# A helical minibinder against an aminoglycoside phosphotransferase domain

The starting design was a 92-residue helical minibinder, modelled against an aminoglycoside phosphotransferase domain-containing protein from Planctomycetaceae.

Target sequence: MSPFADIACEVFKFLETEYGFSVEKCTESNGSSHVLYKNTDNGVAVKITYEFSSAFVFIFVYRLVHGELRENSQPISDDSEIFCIDFNDVIPANHKMKPAYECQEDSLFFDEQNGLRNYVSEFSARLKRFGGPVLRGDFTEFAQAEKIIRQRARKLRE

Starting binder: MVKKMRELLEEIAEKLAELASEVEESRAKKKKKKKLKKEYKRLRREYKRIEISFKFIPEMDIYEKDYLLKWIKHLRKKAFKFGKKLKKAEEQ

Predicted starting complex, target first:
């Protein structure tokens, strides 16, 4: 298990103990590490992603379809059904996570022993603070996140 | 958009090559020059990390591509800001 997976399993433990999620799998591929939490009863999955070169961290939230995880289509069109959103799009503007390249306190972006843990812990705190409804299977707040992803897709096509 | 990212990266590479010469030729005092060299090295390492991430673009989703584009633009800003810092150091 990668150092990131160890950190994620530690700082996101509340998903298991407070919300009944299970770690479905941890995967390593092409410079990225992923930890997937699944809650079939609530119809939701949470994927924590870290890419080593960029130090990006994403909390991806999935709406399950018949208990199964589905990825968004690539490309996303205006007609595409959205199954996965970036949790940062749900967070209020004044609480959004900063990207790693804006964090001045860490060398190359993060010290693996302390910096990465601190950065990932901030994502966990945001999910804990703002994620309760979605973690219980209430997706009403997804409408704004879906609008944002469609706008993002349009801009990237232009 | 990949083409735009590549163009921005080429611009950054050219700027960093220019800055490398300017840092080396700087008349700043030894301690300050060492600090400037360290800052340049961080920009160069950040550029190299973007290049590594760029190799995985076919596997990236829309969120990851958007992040990368913004990161590239941010690095460009940092490189130009560092150039201004070097100019100010030469005026003193």
């Amino acid at each position: 298990m990668s150092p990131f997976a160890d950190i994620a399993c530690e700082v996101f433990k509340f998903l298991e103990t407070e919300y009944g999620f299970s770690v479905e799998k941890c995967t390593e591929s092409n410079g990225s590490s992923h930890v997937l939490y699944k809650n079939t009863d609530n119809g939701v999955a949470v994927k924590i992603t870290y890419e080593f070169s960029s130090a990006f961290v994403f909390i991806f939230v999935y709406r399950l379809v018949h208990g199964e995880l589905r990825e968004n289509s690539q490309p996303i069109s205006d007609d595409s059904e959205i199954f996965c959103i970036d949790f940062n799009d749900v967070i209020p503007a004044n609480h959004k996570m900063k990207p790693a390249y804006e964090c001045q306190e860490d060398s190359l972006f993060f010290d693996e022993q302390n910096g990465l843990r601190n950065y990932v812990s901030e994502f966990s705190a945001r999910l804990k603070r703002f994620g309760g409804p979605v973690l219980r299977g209430d997706f009403t707040e997804f409408a704004q996140a879906e609008k944002i992803i469609r706008q993002r897709a349009r801009k990237l096509r232009e | 958009m990949v083409k735009k990212m590549r163009e921005l990266l080429e611009e950054i590479a050219e700027k960093l090559a220019e800055l490398a010469s300017e840092v080396e030729e700087s008349r700043a005092k030894k301690k300050k020059k060492k600090k400037l060299k360290k800052e340049y090295k961080r920009l160069r390492r950040e550029y190299k990390r973007i290049e590594i991430s760029f190799k995985f673009i076919p596997e990236m989703d829309i969120y990851e591509k958007d992040y990368l584009l913004k990161w590239i633009k941010h690095l460009r800003k940092k490189a130009f800001k560092f150039g201004k810092k070097l100019k100010k150091a030469e005026e003193q």

Binder helix 3 lay across the target's strand residues F56, F58 and F60, reaching its R152 and L156 on one side and Y101 on the other. Binder helix 2 ran past target N30, E51 and S53.

All structures and binding effects here were computed, not measured. Each variant was built on the best design so far, called the parent, and its replacements were kept only if it improved on that parent. Residues belong to the binder unless marked as the target's.

## Helix 3 and its flanks

The first variant combined R45H, E59R and H74Y. R45 had no lasting contact, E59 hydrogen-bonded to target N30, and H74 rested on target Y101. The variant was predicted to bind less well. Y74 added contact with target E102, but R59 only grazed target N30, and E64 left target F58. The lost hydrogen bond may have contributed.

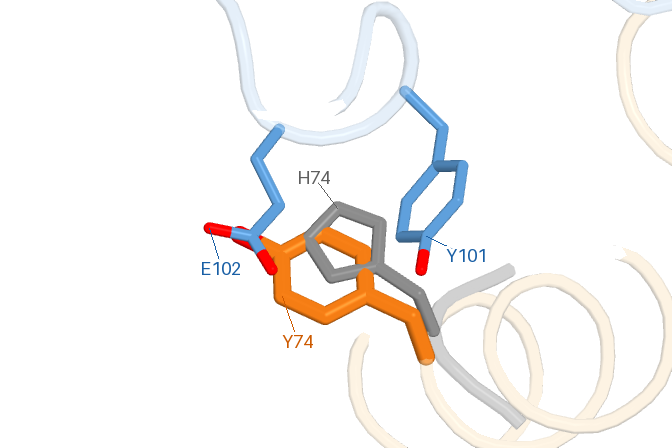
H74Y beside target Y101 and E102, with the old side chain gray, the new one orange and target residues blue. These views use one predicted model apiece and draw its polar contacts as dashes; the text goes by what most predictions agree on, which may be fewer bonds.

E59I, D66E and K70R came next. E59 bonded to target N30, D66 formed a salt bridge with target R152, and K70 brushed target Y101. Compared with the parent, this binder showed a large loss of predicted affinity. E66 kept the salt bridge and R70 remained marginal. I59 touched target N30 but could not hydrogen-bond to it, and R49 lost contacts with target F52 and S53, both plausible costs.

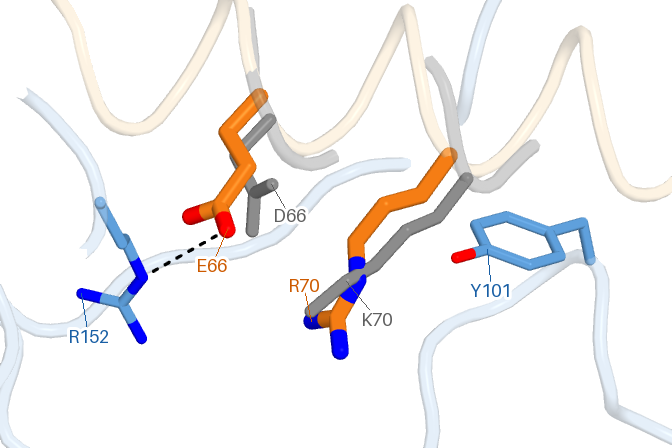
D66E and K70R with target Y101 and R152.

Another variant carried R45K, E46D, Y67F and L69F. R45 had no steady partner, while E46 and L69 skimmed target Y101 and L156, respectively. Y67 lay against target F56, F58, P99 and Y101 and bonded to the backbone of target S54 and A100. As a result of these replacements, predicted affinity fell. F67 preserved the packing but lacked the hydroxyl for those bonds, a possible cost, and R49 again lost contacts. The other new residues made no steady contact.

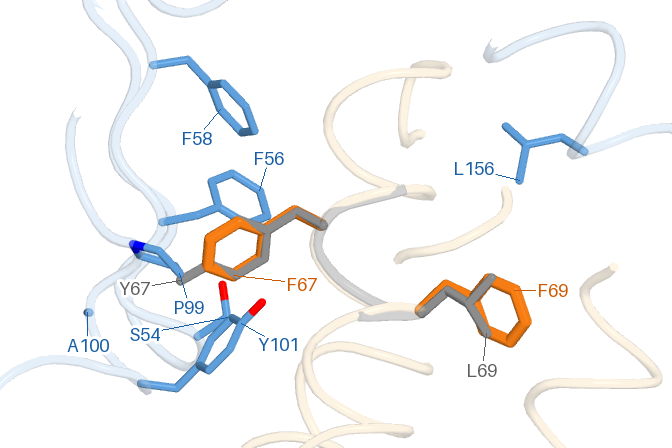
Y67F and L69F with target S54, F56, F58, P99, A100, Y101 and L156.

## The target's aromatic face

E59N, Y63F, E64Q and Y67H were made together. E59 bonded to target N30, while E64 and Y67 covered target F56 and F58. Y63 sat among target F58, F60, I85, D86, I149 and R152, bonding to the backbone of target C84. Carrying these replacements, the binder formed a stronger modelled interaction and became the parent.

F63 filled much the same site, N59 stayed against target N30, H67 still covered target F56 and F58, and Q64 hydrogen-bonded to target E51. Removing acidic groups near target E51 may have helped. The gain came despite lost hydrogen bonds at 59, 63 and 67 and from R49 and S53, so those bonds were dispensable in this combination.

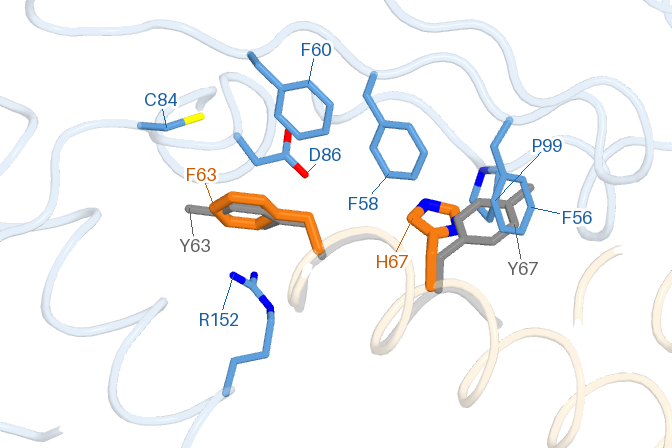
Y63F and Y67H with target F56, F58, F60, C84, D86, P99 and R152.

F63Y was paired with W71Q. F63 nestled among target F60, C84, I85, D86 and I149, and W71 spanned target S54, F56 and Y101. This variant was expected to bind far less well. Y63 bonded to the backbone of target C84 and D86, but Q71 no longer reached target F56. Losing the broad indole surface was a likely cause, though it was not isolated.

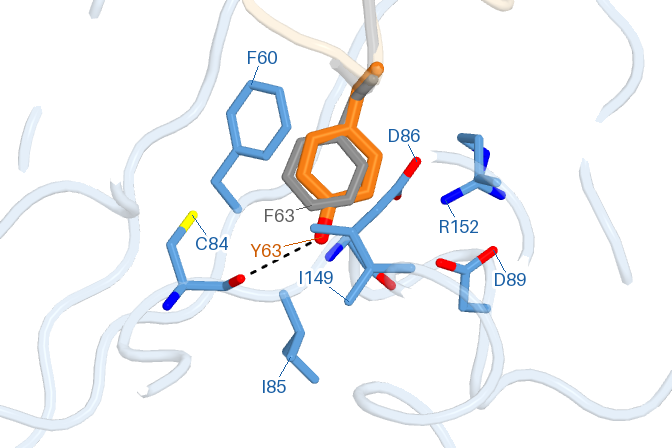
F63Y with target F60, C84, I85, D86, D89, I149 and R152.

R49Y, I62A and K70V followed. I62 fitted against target I76, R152, A153 and L156, whereas R49 and K70 only brushed target S53 and Y101, respectively. Relative to the parent, predicted affinity dropped sharply. No reliable bound arrangement emerged, so the contacts offered no explanation, although alanine may have been too small to fill the space at 62.

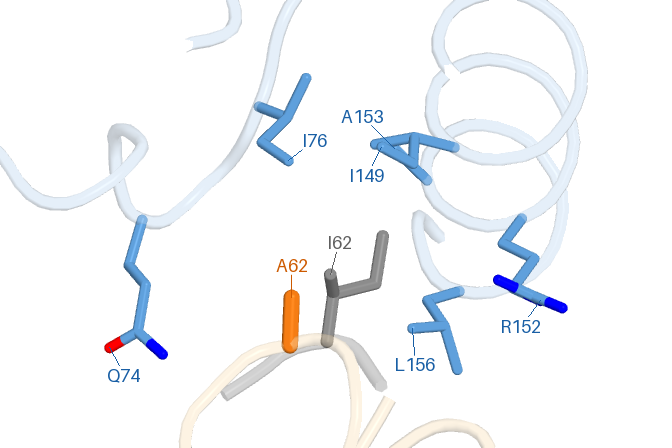
I62A with target Q74, I76, I149, R152, A153 and L156.

## The rim and the start of helix 3

The next variant contained R42H, D61E and L69Y. R42 formed a salt bridge with target E105, D61 lay lightly against target F60 and Q74, and L69 grazed target L156. These replacements cost predicted affinity. H42 gave up the bridge, and Y69 merely brushed target K155. The longer E61 approached target E71, and K73 neared target K155, suggesting repulsion between like charges.

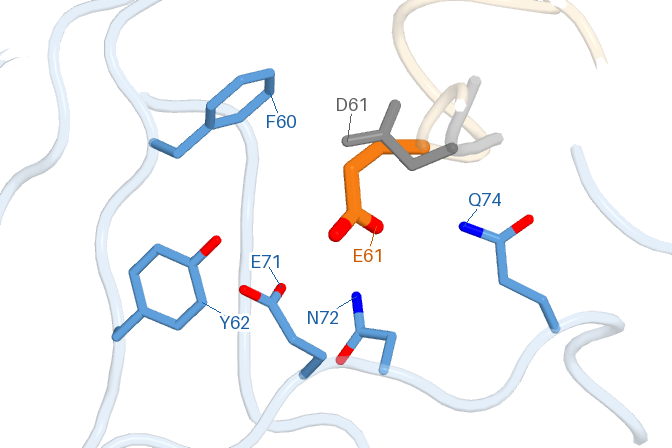
D61E with target F60, Y62, E71, N72 and Q74.

R42L, E46F, F56S and H67E were then combined. R42 paired with target E105, E46 skimmed target Y101, F56 lay on target N30 and G31, and H67 covered target F56 and F58. With these changes, the modelled interaction was weaker than the parent's. L42 lost the bridge, F46 remained marginal, S56 had no steady contact, and Q64 lost its bond to target E51. E67 retained its neighbours, but a carboxylate probably suited their aromatic rings poorly.

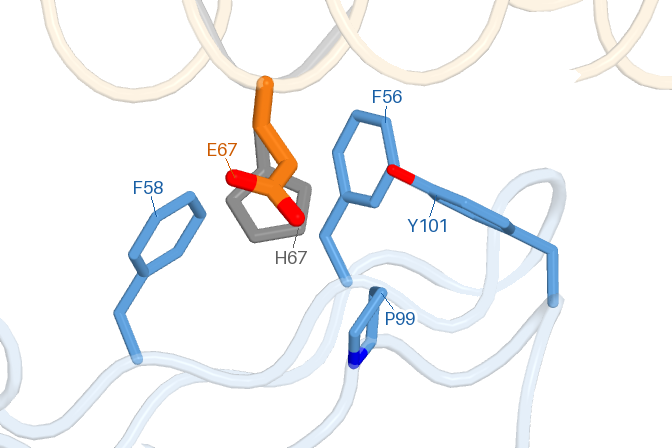
H67E with target F56, F58, P99 and Y101.

D61E, I62V, L68P and L69F clustered around the start of helix 3. Only I62 had substantial contacts, with target I76, R152, A153 and L156. The variant was predicted to bind much more weakly. It could not be placed confidently on the target. Proline lacks the backbone NH that a helix needs, so P68 may have distorted the main binding helix.

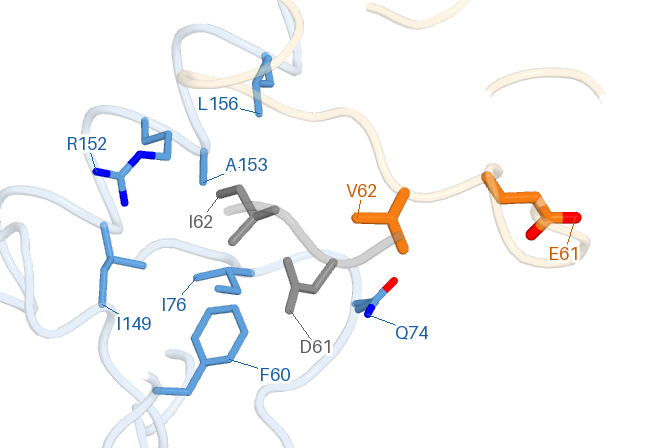
I62V and D61E, with the variant laid onto the earlier design's pose, beside target F60, Q74, I76, I149, R152, A153 and L156.

Another variant joined I62V, F63H and W71M. I62 lay by target I76 and L156, F63 by target F60 and I85, and W71 across target S54, F56 and Y101. Against the parent, it showed a large loss of computed affinity. V62 kept isoleucine's partners, and H63 bonded to target R152 but left target C84 and I85. M71, like Q71 earlier, missed target F56, again pointing to the value of tryptophan's reach.

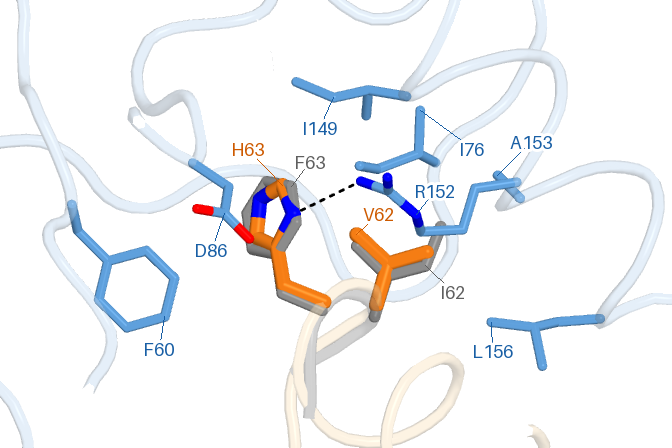
F63H and I62V with target F60, I76, D86, I149, R152, A153 and L156.

I62V was also paired with E46Q. E46 had scarcely touched target Y101, while I62 met target I76, R152, A153 and L156. As a result of the pair, predicted affinity rose, and this variant became the parent. Q46 hydrogen-bonded to target D106, V62 kept the same partners, and K65 settled on target L156. An amide probably suited the acidic rim better than a carboxylate. Valine's presence here suggested that the earlier losses with it owed more to the accompanying replacements.

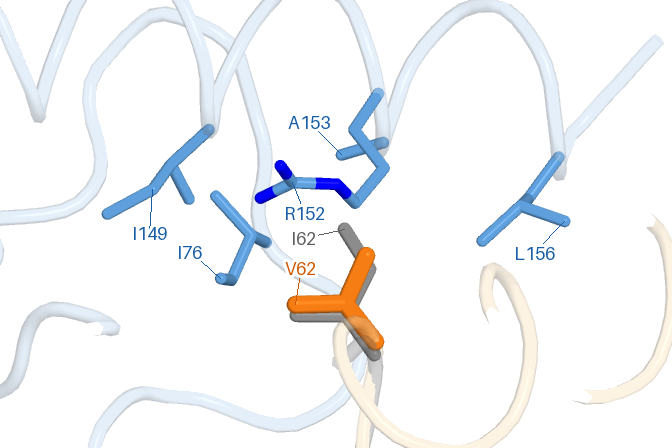
I62V with target I76, I149, R152, A153 and L156.

## Helix 2 and the central contacts

R49E, F56W and F63L altered residues resting on target F110, on target N30 and G31, and in the site beside target F60, respectively. Carrying them, the binder had a far weaker predicted interaction. No dependable complex was obtained, leaving the cause open. Another negative charge facing an acidic target and the extra bulk at 56 were both possibilities.

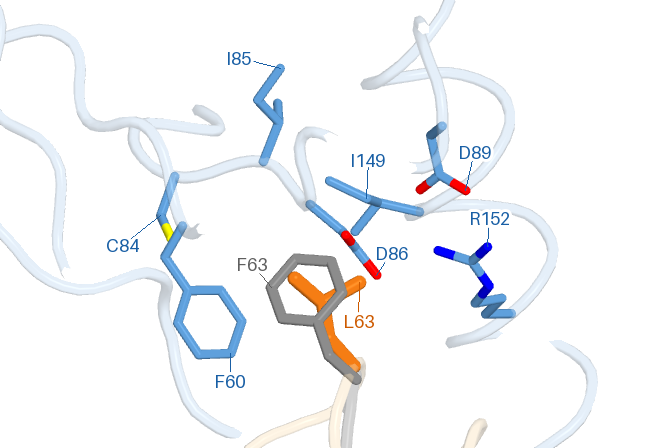
F63L with target F60, C84, I85, D86, D89, I149 and R152.

M1L, S53H, F56R and W71H followed. M1 touched target L156, S53 bonded to the target's own S53, F56 covered target N30 and G31, and W71 spanned target S54, F56 and Y101. This variant was expected to bind much less well. L1 kept its contact, H53 bonded to target E51, and R56 formed a salt bridge with it. However, H71 missed target F56, I52 left target S53, and K65 left target L156. The new polar links apparently did not make up for lost packing.

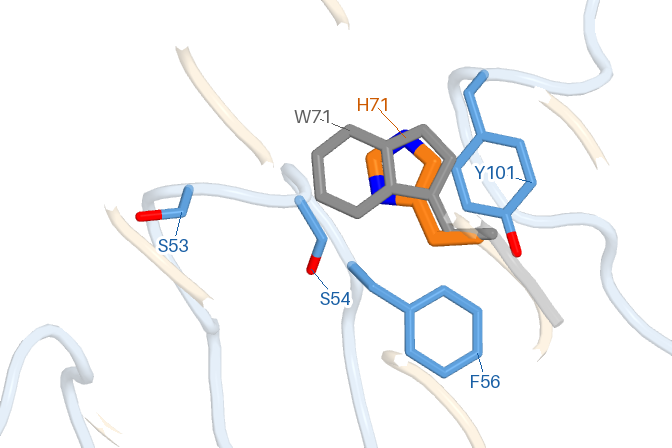
W71H with target S53, S54, F56 and Y101.

R42F, D61N and F63N changed the salt bridge to target E105, a light contact with target F60 and Q74, and the ring among target F60, C84, I85, D86 and I149. Compared with the parent, predicted affinity was about unchanged, and the parent stayed. F42 met target D106, N61 lay on target F60, and N63 bonded to target R152 while touching target F60 and D86. These contacts may have offset the losses; a ring at 63 was not indispensable in this combination.

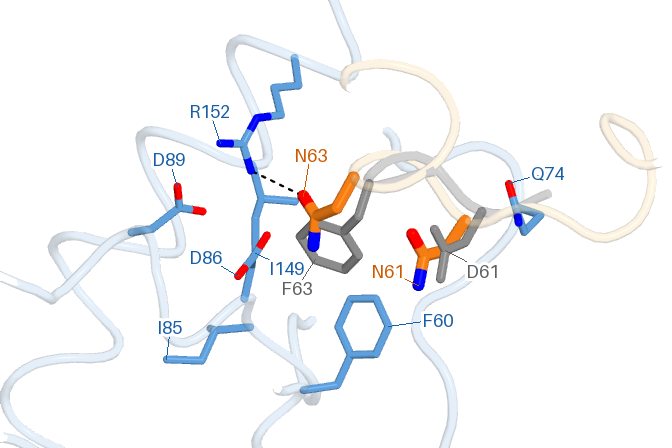
F63N and D61N with target F60, Q74, I85, D86, D89, I149 and R152.

S53L and N59S replaced the serine bonded to target S53 and the asparagine against target N30. With this pair, much predicted affinity was lost. L53 touched target S54, and S59 had no steady partner. I52 and F56 also lost their contacts, suggesting that the bulkier leucine or the shorter serine had unseated helix 2.

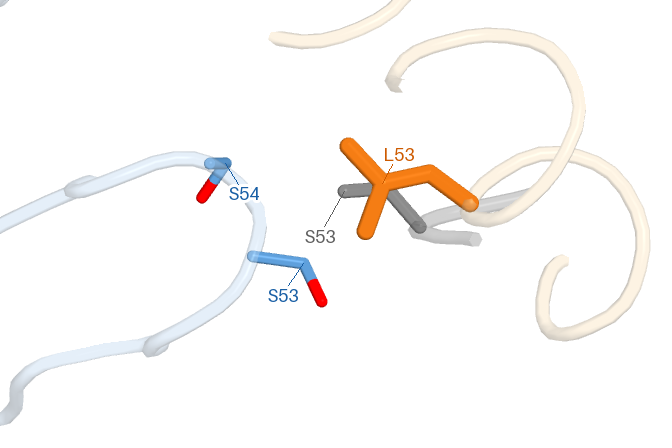
S53L with target S53 and S54.

## The connecting loop and neighbouring helices

D61N, L69A and K70G changed residues that only grazed the target: D61 at its F60 and Q74, L69 at its L156 and K70 at its Y101. Carrying them, the binder formed a stronger predicted interaction and became the parent. N61 rested on target F60, perhaps more easily without a charge near target E71. A69 had no steady contact and G70 remained marginal, so the contacts did not explain any benefit from those two.

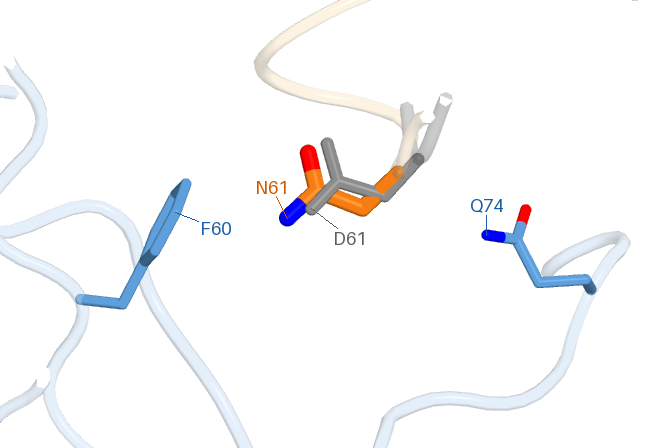
D61N with target F60 and Q74.

R49Y, M60F and N61E were tested together. R49 lay on target S53 and F110, the backbone of M60 bonded to target Q74, and N61 touched target F60. The variant was predicted to bind far less well. F60 kept the backbone bond and reached target E51, but Y49 lost target F110 and E61 left target F60. Weaker packing and added negative charge were plausible causes.

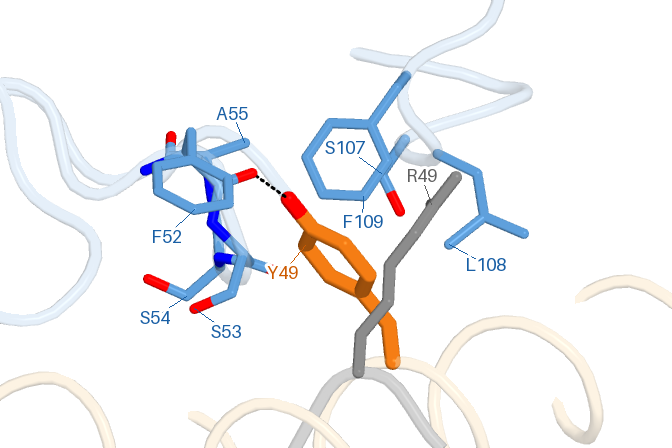
R49Y with target F52, S53, S54, A55, S107, L108 and F109.

K4A, Q46K, S53W and H67R made up another variant. K4 brushed target E158, Q46 target D106, and S53 target S53 and S54, while H67 covered target F56 and F58. Relative to the parent, computed affinity fell steeply. A4 made no steady contact, K46 touched target E105, R67 formed a salt bridge with target D86, and W53 pressed on target E51 and S54. Meanwhile, binder F56 left target N30 and G31, as it had alongside L53, suggesting that bulk at 53 displaced helix 2.

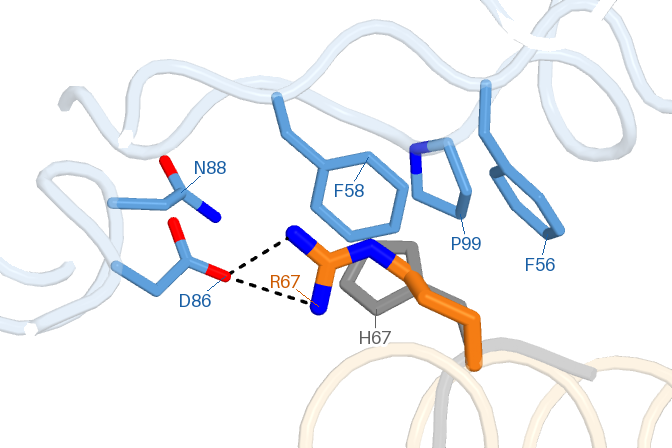
H67R with target F56, F58, D86, N88 and P99.

## What the target wants

The best design carried E46Q, E59N, D61N, I62V, Y63F, E64Q, Y67H, L69A and K70G. It had a confidently modelled interface and was predicted to bind far better than the starting design.

Final binder: MVKKMRELLEEIAEKLAELASEVEESRAKKKKKKKLKKEYKRLRRQYKRIEISFKFIPNMNVFQKDHLAGWIKHLRKKAFKFGKKLKKAEEQ

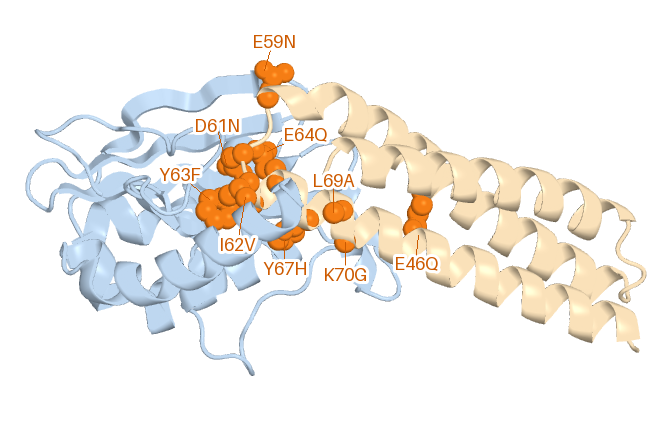
The final complex, with the target pale blue, the binder pale orange and side chains that differ from the start as orange spheres.

Because replacements came in groups, each preference was an inference. The predictions favored an interface carried by helix 3: a branched hydrophobic residue at 62 against target I76 and L156, phenylalanine at 63 beside target F60 and I85, histidine at 67 over target F56 and F58, and tryptophan at 71 spanning target F56 and Y101. D66 supplied a salt bridge to target R152. On helix 2, they favored arginine at 49, a small serine at 53 and phenylalanine at 56. Around this core, neutral amides were preferred to acids at 46, 59, 61 and 64, and small residues were accommodated at 69 and 70.

The predictions argued against smaller side chains at 71, bulk at 53, glutamate at 61, aromatic rings at 69 and proline within helix 3. They also gave little support to trading close packing for an extra hydrogen bond or salt bridge.